The target is gamma-glutamylcyclotransferase from Schizophora.

Target sequence: MASKFYYFGFGSNMLSKRIHIQNPGADRVGPGKLQDYRLDFYNNSEKWNGAPATIVPSKGDHVFGAIWEIDSCHLEDLDNQESVDRGVYTPITLPVMCITLQKYIQCRAYHLCQQPQTDIKCIPEQKIPSDRLPSETYLKTLVKGALETGIPDEYVNFLRAIKHNRNVVKTLETILELQDVKLVHTS

Starting minibinder: SIKARLAERLKEKVLEAAAQLKSDEARKTIDALDDLLAAIEEYDDTKASYIRFVRAAHRLFAYVEEYGKGLAIYPEVLLNLGRVIFYVLPGN

In silico complex, binder last:
């Protein structure tokens, strides 16, 4: 059994201050690119007051995220953080291009047990259902994590432009120090 | 359990902060803490338990921010409240 494994985080766990709350030993490797998936949002998180992130197979699309190296003895902690046995996320193993190392790494990643049926890009912005919108706070977390990871500016700007539900979770905004994060859609 | 340990640590830090507040501010903060501790103990992944927990956590946060923001202990209270929120509620 390998002493460490790789984890690909494309949501709130791109931000070190977030992931280190439940996985203080996670060591960032760098930005990763997952081919033939798209970032999407579905359902509701009471924690974030908005739809959490998922990844959905989508030929020609891609997802950037952070690759983390984690001791194998903390695998259960990560699954618990993702609420695997509570029916929220399910683990998968995916080849992710590590930009820093210029090679594919087999990464553990997580996607929602219940996935959105329609690509959010195909829904007119004014008609996006509420269960497809992240909260403002959650989106700020993604943007700050992407910046910290060194994800390309074009993708960071894509994140900033995602429509959100304008819900602010002030407790988490303060704890994660998100006050200065800029988004395209202001509240 | 980890939830019980985190709840106890949050309690310690909030009580330390409350000891530095005016008596009515301390009472409100401790009442909010007690509500949150009860919500943690009774949490069972039902919608009702989610709502009760989130409301209690936000109420405690509001008092800590309003009354305790200037205290040296304030960042540590926030850190421990964050830990409780992230460990009790499901999802990432």
């Amino acid at each position: 059994m390998a002493s460490k494994f790789y984890y690909f985080g494309f949501g709130s766990n791109m931000l070190s201050k977030r992931i280190h709350i439940q996985n203080p030993g996670a060591d960032r490797v760098g930005p990763g690119k997952l081919q033939d998936y798209r970032l999407d949002f579905y359902n509701n998180s009471e924690k974030w007051n908005g739809a959490p992130a998922t990844i959905v197979p989508s030929k020609g699309d891609h997802v950037f995220g952070a690759i983390w190296e984690i001791d194998s003895c903390h695998l259960e902690d990560l699954d618990n953080q993702e609420s695997v046995d509570r029916g929220v996320y399910t683990p998968i193993t995916l080849p992710v291009m590590c930009i820093t190392l210029q090679k594919y790494i087999q990464c553990r990643a997580y996607h929602l047990c219940q996935q959105p049926q329609t690509d959010i890009k195909c829904i007119p912005e004014q008609k996006i259902p509420s269960d497809r919108l992240p909260s403002e706070t959650y989106l700020k977390t993604l943007v700050k994590g992407a910046l910290e990871t060194g994800i390309p500016d074009e993708y960071v700007n894509f994140l900033r432009a995602i429509k959100h539900n304008r819900n602010v979770v002030k407790t988490l905004e303060t704890i994660l120090e998100l006050q200065d994060v800029k988004l395209v859609h202001t509240s | 359990s980890i939830k019980a340990r985190l709840a106890e640590r949050l309690k310690e830090k909030v009580l330390e902060a409350a000891a530095q507040l005016k008596s009515d501010e301390a009472r409100k903060t401790i009442d909010a803490l007690d509500d949150l501790l009860a919500a943690i103990e009774e949490y069972d992944d039902t919608k009702a338990s989610y709502i009760r927990f989130v409301r209690a956590a936000h109420r405690l946060f509001a008092y800590v921010e309003e009354y305790g923001k200037g205290l040296a202990i304030y960042p540590e209270v926030l850190l421990n409240l964050g830990r409780v929120i992230f460990y009790v509620l499901p999802g990432n």

All structures and binding outcomes here are predictions from a computed model of the interface, not measurements.

## Variant 1: F86L

The binder's Phe86, on helix 4, nestles among the target's Arg18, Ile21, Lys47, Trp48 and Leu172. Can leucine do the same job?

Predicted affinity decreases. Leucine reaches most of the same partners, but it loses the packing against target Lys47 and a backbone hydrogen bond to Gln22. The larger, flat ring probably fills this site more completely.

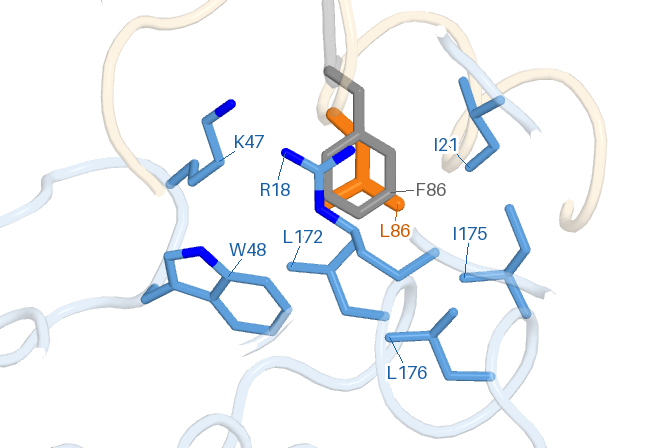
F86L is shown near target Arg18, Ile21, Lys47 and Trp48, with the old side chain gray, the new one orange and target residues blue. The close-ups each come from a single predicted structure, whose polar contacts are dashed; the text counts only contacts that most of the models share.

## Variant 2: P90H

Pro90, in the binder's tail, rests against target Arg86. What happens when histidine takes its place?

Predicted affinity decreases sharply, and the model finds no reliable placement for the binder. Proline restricts the backbone, so it may hold the tail in a shape that suits the target.

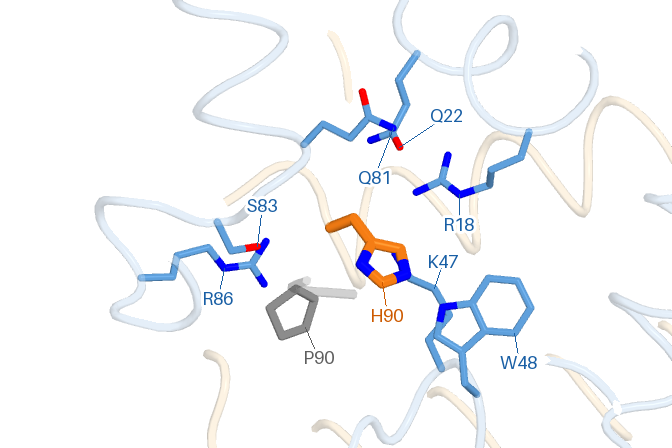
P90H is shown laid onto the earlier design's pose, near target Lys47, Ser83 and Arg86.

## Variant 3: F61D

On the binder's helix 3, Phe61 lies across target Lys170, Thr171 and Thr174. With a lysine nearby, how does a negatively charged aspartate fare?

The substitution is expected to hurt. Asp61 touches both target threonines but loses Lys170 and forms no salt bridge. The ring likely covers the lysine's hydrocarbon stem, which a short side chain cannot easily do.

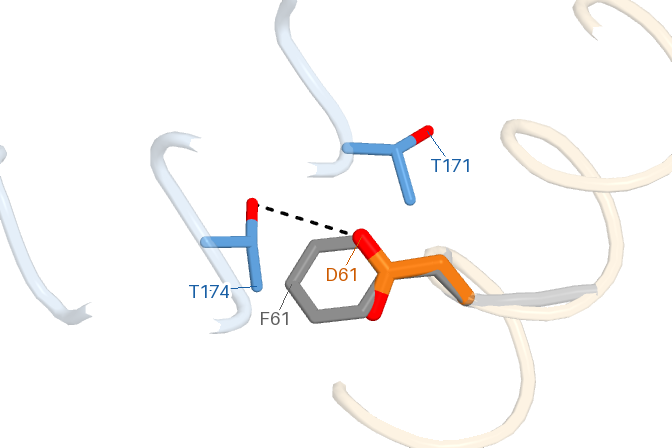
F61D is shown beside target Thr171 and Thr174, with the old binder laid onto the new pose.

## Variant 4: N92S

The binder's last residue, Asn92, hydrogen-bonds to target Ser12, Arg18 and Glu82 through its side chain, and to Ser12, Arg18 and Trp48 through its backbone. What does shortening it to serine do?

Predicted affinity increases, and N92S is carried forward. Ser92 keeps the backbone bonds and the bond to target Glu82, and now touches Tyr89. A small hydroxyl may fit this polar site more comfortably, even though the other side-chain bonds disappear, as does the salt bridge from binder Glu65 to target Lys170.

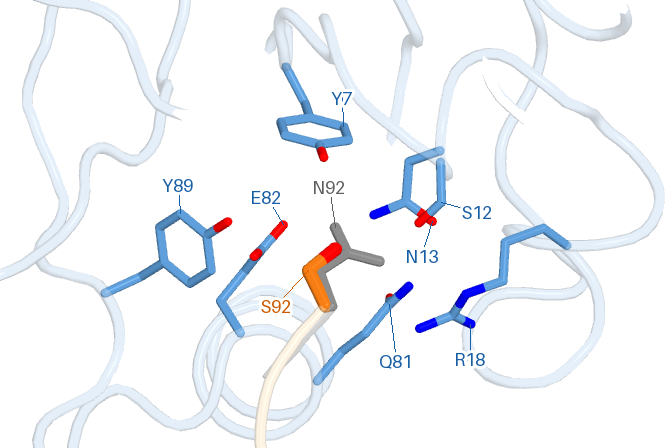
N92S is shown among target Ser12, Arg18, Glu82 and Tyr89.

## Variant 5: L78W

Leu78, on the binder's helix 4, only grazes target Thr174 and Ile175. What follows if it becomes a bulky tryptophan?

This is expected to reduce affinity greatly. Trp78 does press against both residues, but binder Val88 loses its backbone hydrogen bond to target Arg86. Added bulk in one place may shift the binder enough to disturb another.

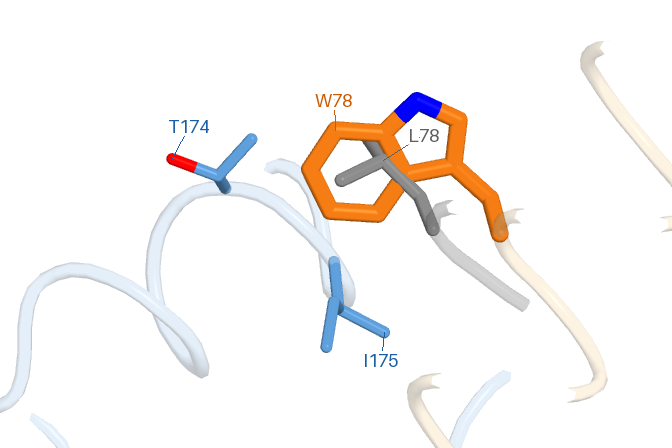
L78W is shown next to target Thr174 and Ile175.

## Variant 6: P90E

The binder's Pro90 leans on target Arg86, which is positively charged. Would glutamate make a better neighbor?

The model predicts a large decrease in affinity and cannot place the binder with confidence. Histidine and glutamate are chemically very different yet fare alike, which suggests that the loss of proline's shape is what matters.

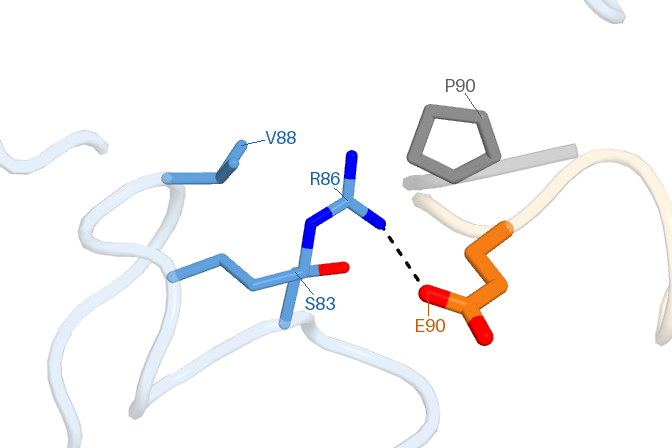
P90E is shown with target Ser83, Arg86 and Val88.

## Variant 7: S92H

The binder's Ser92 bonds to target Glu82, while its backbone bonds to Ser12, Arg18 and Trp48. How does a larger polar residue, histidine, compare?

Predicted affinity decreases steeply. His92 retains the bond to target Glu82 but loses the one to Ser12, and binder Val88 lets go of target Arg86. In this design, the ring may unsettle the tail.

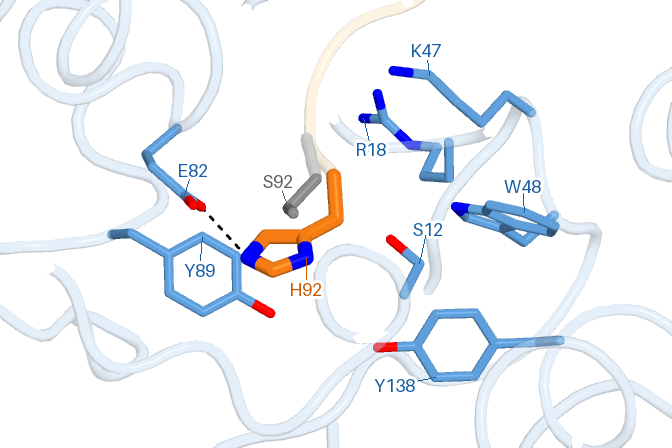
S92H is shown among target Ser12, Arg18, Trp48 and Glu82.

## Variant 8: Y43F

Tyr43 sits in a binder loop and just brushes target Arg86. Does removing its hydroxyl make any difference?

It is expected to enhance affinity, so Y43F joins N92S in the best design so far. Phe43 is just as peripheral, and its own contacts do not explain the gain. Elsewhere, binder His58 gains a hydrogen bond to target Thr171, binder Glu65 regains its salt bridge to target Lys170, and binder Leu89 meets target Glu46, so the effect may be indirect.

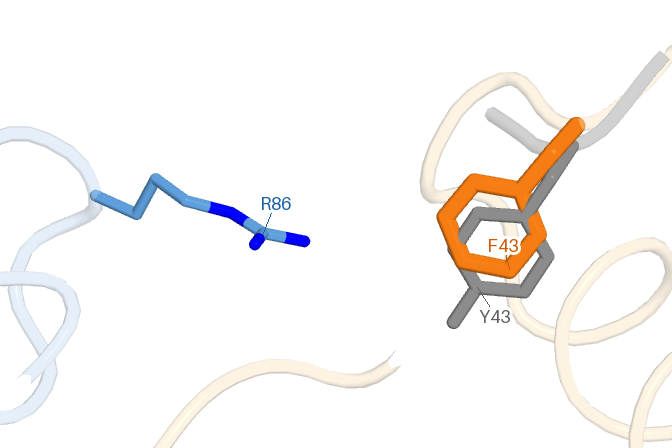
Y43F is shown near target Arg86.

## Variant 9: F61T

The binder's Phe61 still covers target Lys170, Thr171 and Thr174. Can threonine, small and uncharged, stand in for it?

Predicted affinity decreases. Like aspartate, Thr61 keeps the target threonines and misses Lys170, again suggesting too little reach. Some contacts form elsewhere, but the losses include the salt bridge from binder Asp45 to target Arg86.

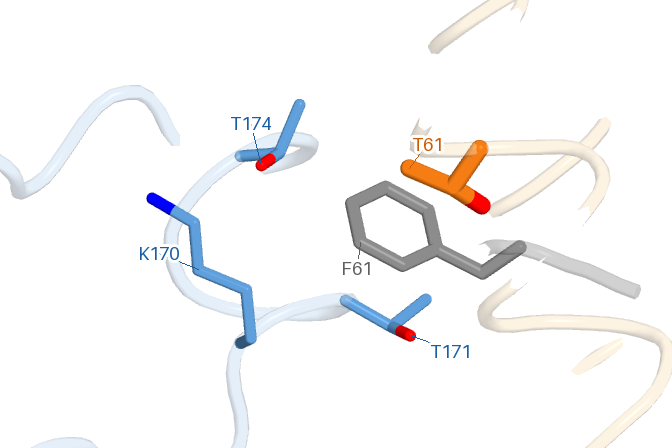
F61T is shown against target Lys170, Thr171 and Thr174.

## Variant 10: V54Y+F61Q

On helix 3, binder Val54 touches target Glu46, and binder Phe61 spans target Lys170, Thr171 and Thr174. What if the first becomes tyrosine and the second glutamine?

Together they are expected to hurt. Tyr54 contacts target Lys47 and Val169 and bonds to the Lys47 backbone, while Gln61 keeps only target Thr174. The salt bridge to target Lys170 also breaks. This variant alone cannot divide the cost between the substitutions.

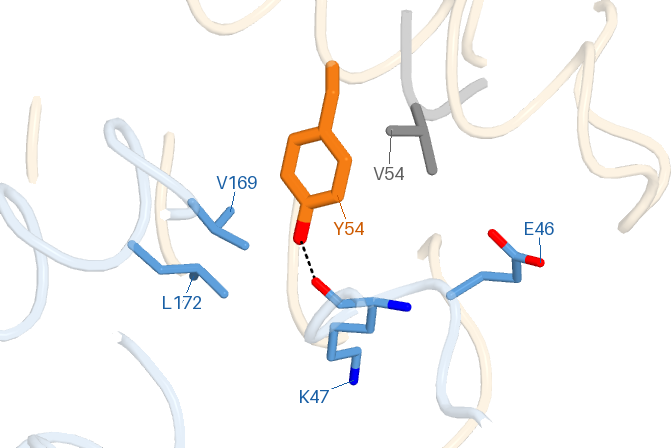
V54Y is shown with target Glu46, Lys47 and Val169.

## Variant 11: S92L

Binder Ser92 makes hydrogen bonds with target Ser12, Arg18, Trp48 and Glu82. How does the site respond to a nonpolar leucine?

Leucine is expected to reduce affinity. It lies against target Glu82 and Tyr89, but of those hydrogen bonds only the one to Trp48 survives. The added packing apparently does not repay the lost polar contacts.

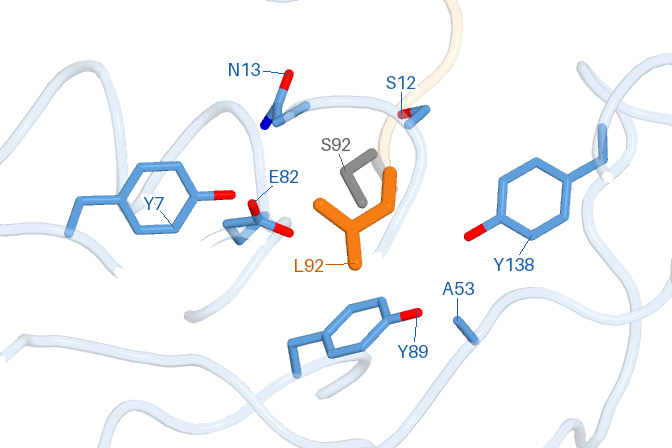
S92L is shown among target Ser12, Glu82 and Tyr89.

## Variant 12: Y50R+E65H

Binder Tyr50 rests on target Glu46, and farther along helix 3, binder Glu65 pairs with target Lys170. What is the net effect of arginine at the first position and histidine at the second?

Predicted affinity increases, and both substitutions enter the best design so far. Arg50 keeps the packing against target Glu46 and adds a salt bridge, whereas His65 hardly reaches target Lys170. The new charge pair may be worth more than the old one, though neither substitution is tested alone.

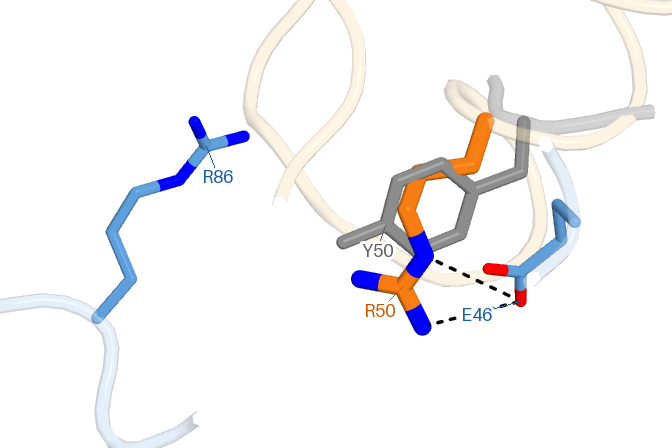
Y50R is shown with target Glu46 and Arg86.

## Variant 13: L81G+Y87W

On helix 4, binder Leu81 skims target Thr171 and Ile175, while binder Tyr87 sits against target Ile21 and Gln22. What comes of shrinking one to glycine and enlarging the other to tryptophan?

The pair is expected to hurt badly, and no dependable bound arrangement emerges. Glycine could destabilize the helix, or tryptophan could crowd the target, but the two effects cannot be separated.

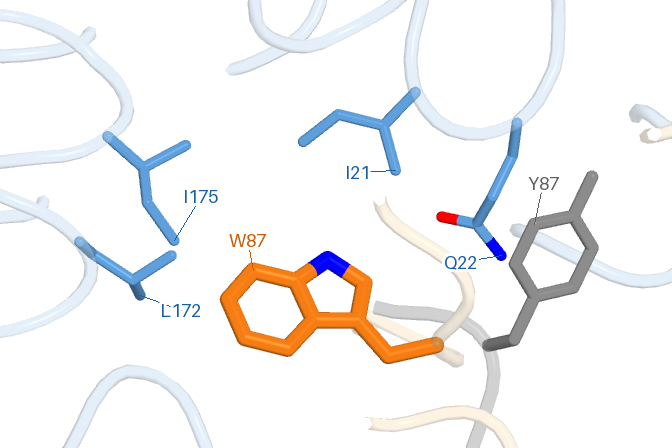
Y87W is shown near target Ile21, Gln22, Leu172 and Ile175.

## Variant 14: F61Q+Y87S

Binder Phe61 covers target Lys170, Thr171 and Thr174, and binder Tyr87 covers target Ile21 and Gln22. Can glutamine and serine replace these two rings?

A large decrease in predicted affinity follows. Gln61 loses target Lys170, and Ser87 retains only a faint touch on target Gln22. Two separate patches are thinned at once, which plausibly accounts for the size of the drop.

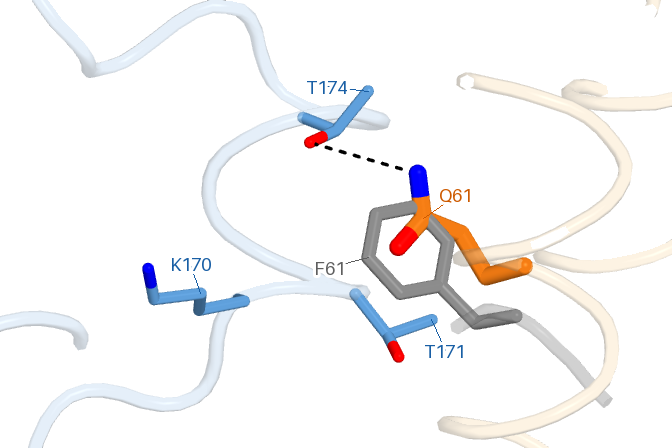
F61Q is shown beside target Lys170, Thr171 and Thr174.

## Variant 15: F61Q

Suppose binder Tyr87 stays, and only Phe61, lying over target Lys170, Thr171 and Thr174, becomes glutamine. What then?

Predicted affinity still decreases, though less severely. Gln61 hydrogen-bonds to target Thr171 but leaves Lys170 and Thr174, and binder His58 loses its own bond to that threonine at 171. A new hydrogen bond seems a poor exchange for the ring's broad surface. Comparison with the previous variant also implies that Y87S carries a cost of its own.

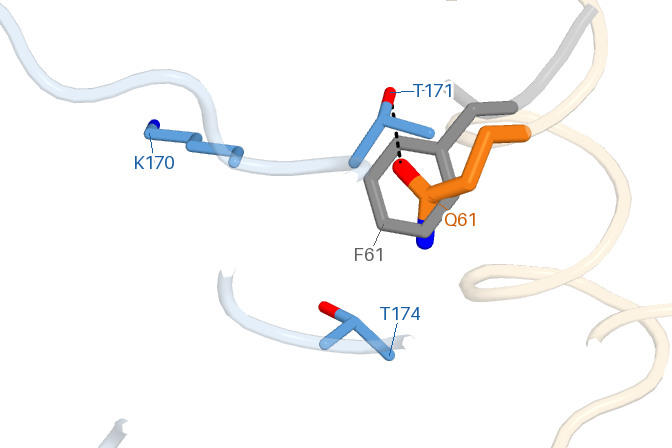
F61Q alone is shown with target Lys170, Thr171 and Thr174.

## Variant 16: H58N

His58, on the binder's helix 3, both touches and hydrogen-bonds to target Thr171. Does it matter if asparagine sits there instead?

Predicted affinity is essentially unchanged, and the best design so far keeps His58. Asn58 preserves the hydrogen bond without the packing, so the ring itself probably adds little.

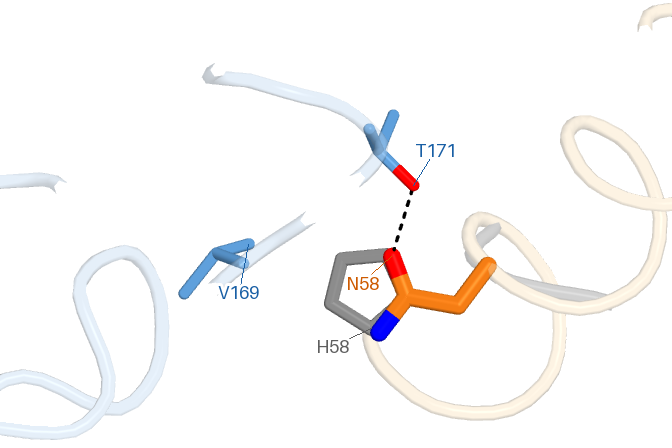
H58N is shown near target Val169 and Thr171.

## Variant 17: S92H

Binder Ser92 still bonds to target Ser12, Arg18, Trp48 and Glu82. How does histidine fare now that the design carries Y43F+Y50R+E65H?

This time predicted affinity holds about level, and Ser92 stays. His92 keeps only the backbone bond to target Ser12 and rests against Tyr89. The contacts do not explain why the earlier penalty vanishes, but the cost of a substitution evidently can depend on the rest of the binder.

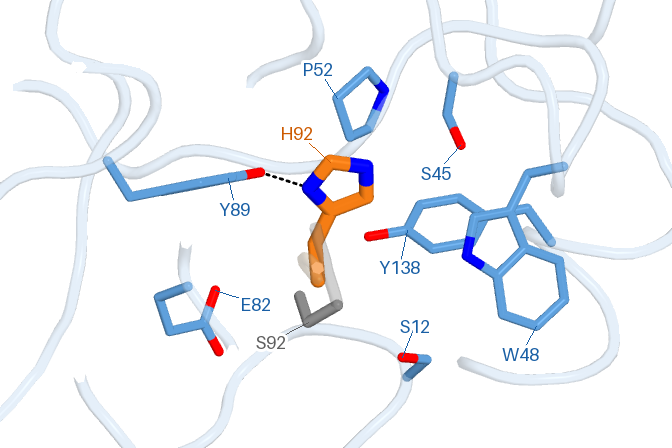
S92H is shown among target Ser12, Trp48, Glu82 and Tyr89.

## Variant 18: V54Y

The binder's Val54 lies against target Glu46. What does tyrosine do here with binder Phe61 left in place?

It is expected to reduce affinity. Tyr54 touches the same glutamate, and a few contacts even appear elsewhere, so the contacts offer no clear reason. The site may simply suit a compact side chain.

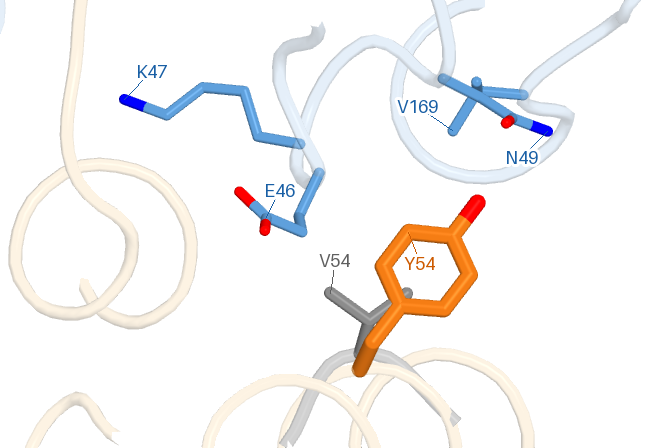
V54Y is shown near target Glu46, Lys47, Asn49 and Val169.

## What the predictions favor

The best design overall is variant 12, which carries Y43F+Y50R+E65H+N92S. Its interface is modeled with confidence, and its predicted affinity is far higher than that of the starting design.

Final sequence: SIKARLAERLKEKVLEAAAQLKSDEARKTIDALDDLLAAIEEFDDTKASRIRFVRAAHRLFAYVHEYGKGLAIYPEVLLNLGRVIFYVLPGS

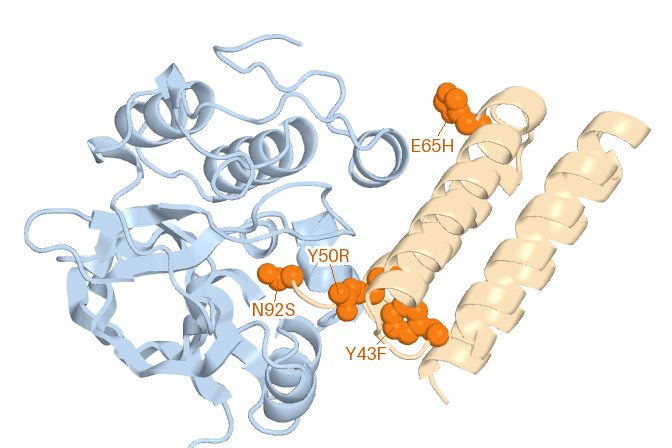
The final complex is shown with the target pale blue, the binder pale orange and the side chains that differ from the start as orange spheres.

So what does this target want from a binder? The predictions favor aromatic rings on its exposed nonpolar surfaces: binder Phe86 among target Arg18, Ile21, Lys47, Trp48 and Leu172, binder Tyr87 on target Ile21 and Gln22, and binder Phe61 across target Lys170, Thr171 and Thr174.

In the tail, whose backbone makes many of the hydrogen bonds, they favor Pro90 and a small polar Ser92, with histidine tolerated in only one of two settings. Around these, binder Asp45 and Arg50 meet opposite charges on target Arg86 and Glu46, and either histidine or asparagine at binder position 58 can bond to target Thr171. Phenylalanine is preferred over tyrosine at binder position 43.

The predictions disfavor shrinking the binder's rings at 61, 86 and 87, replacing Pro90, placing leucine at 92, or adding large rings at 54 and 78, even where the extra bulk makes new contacts.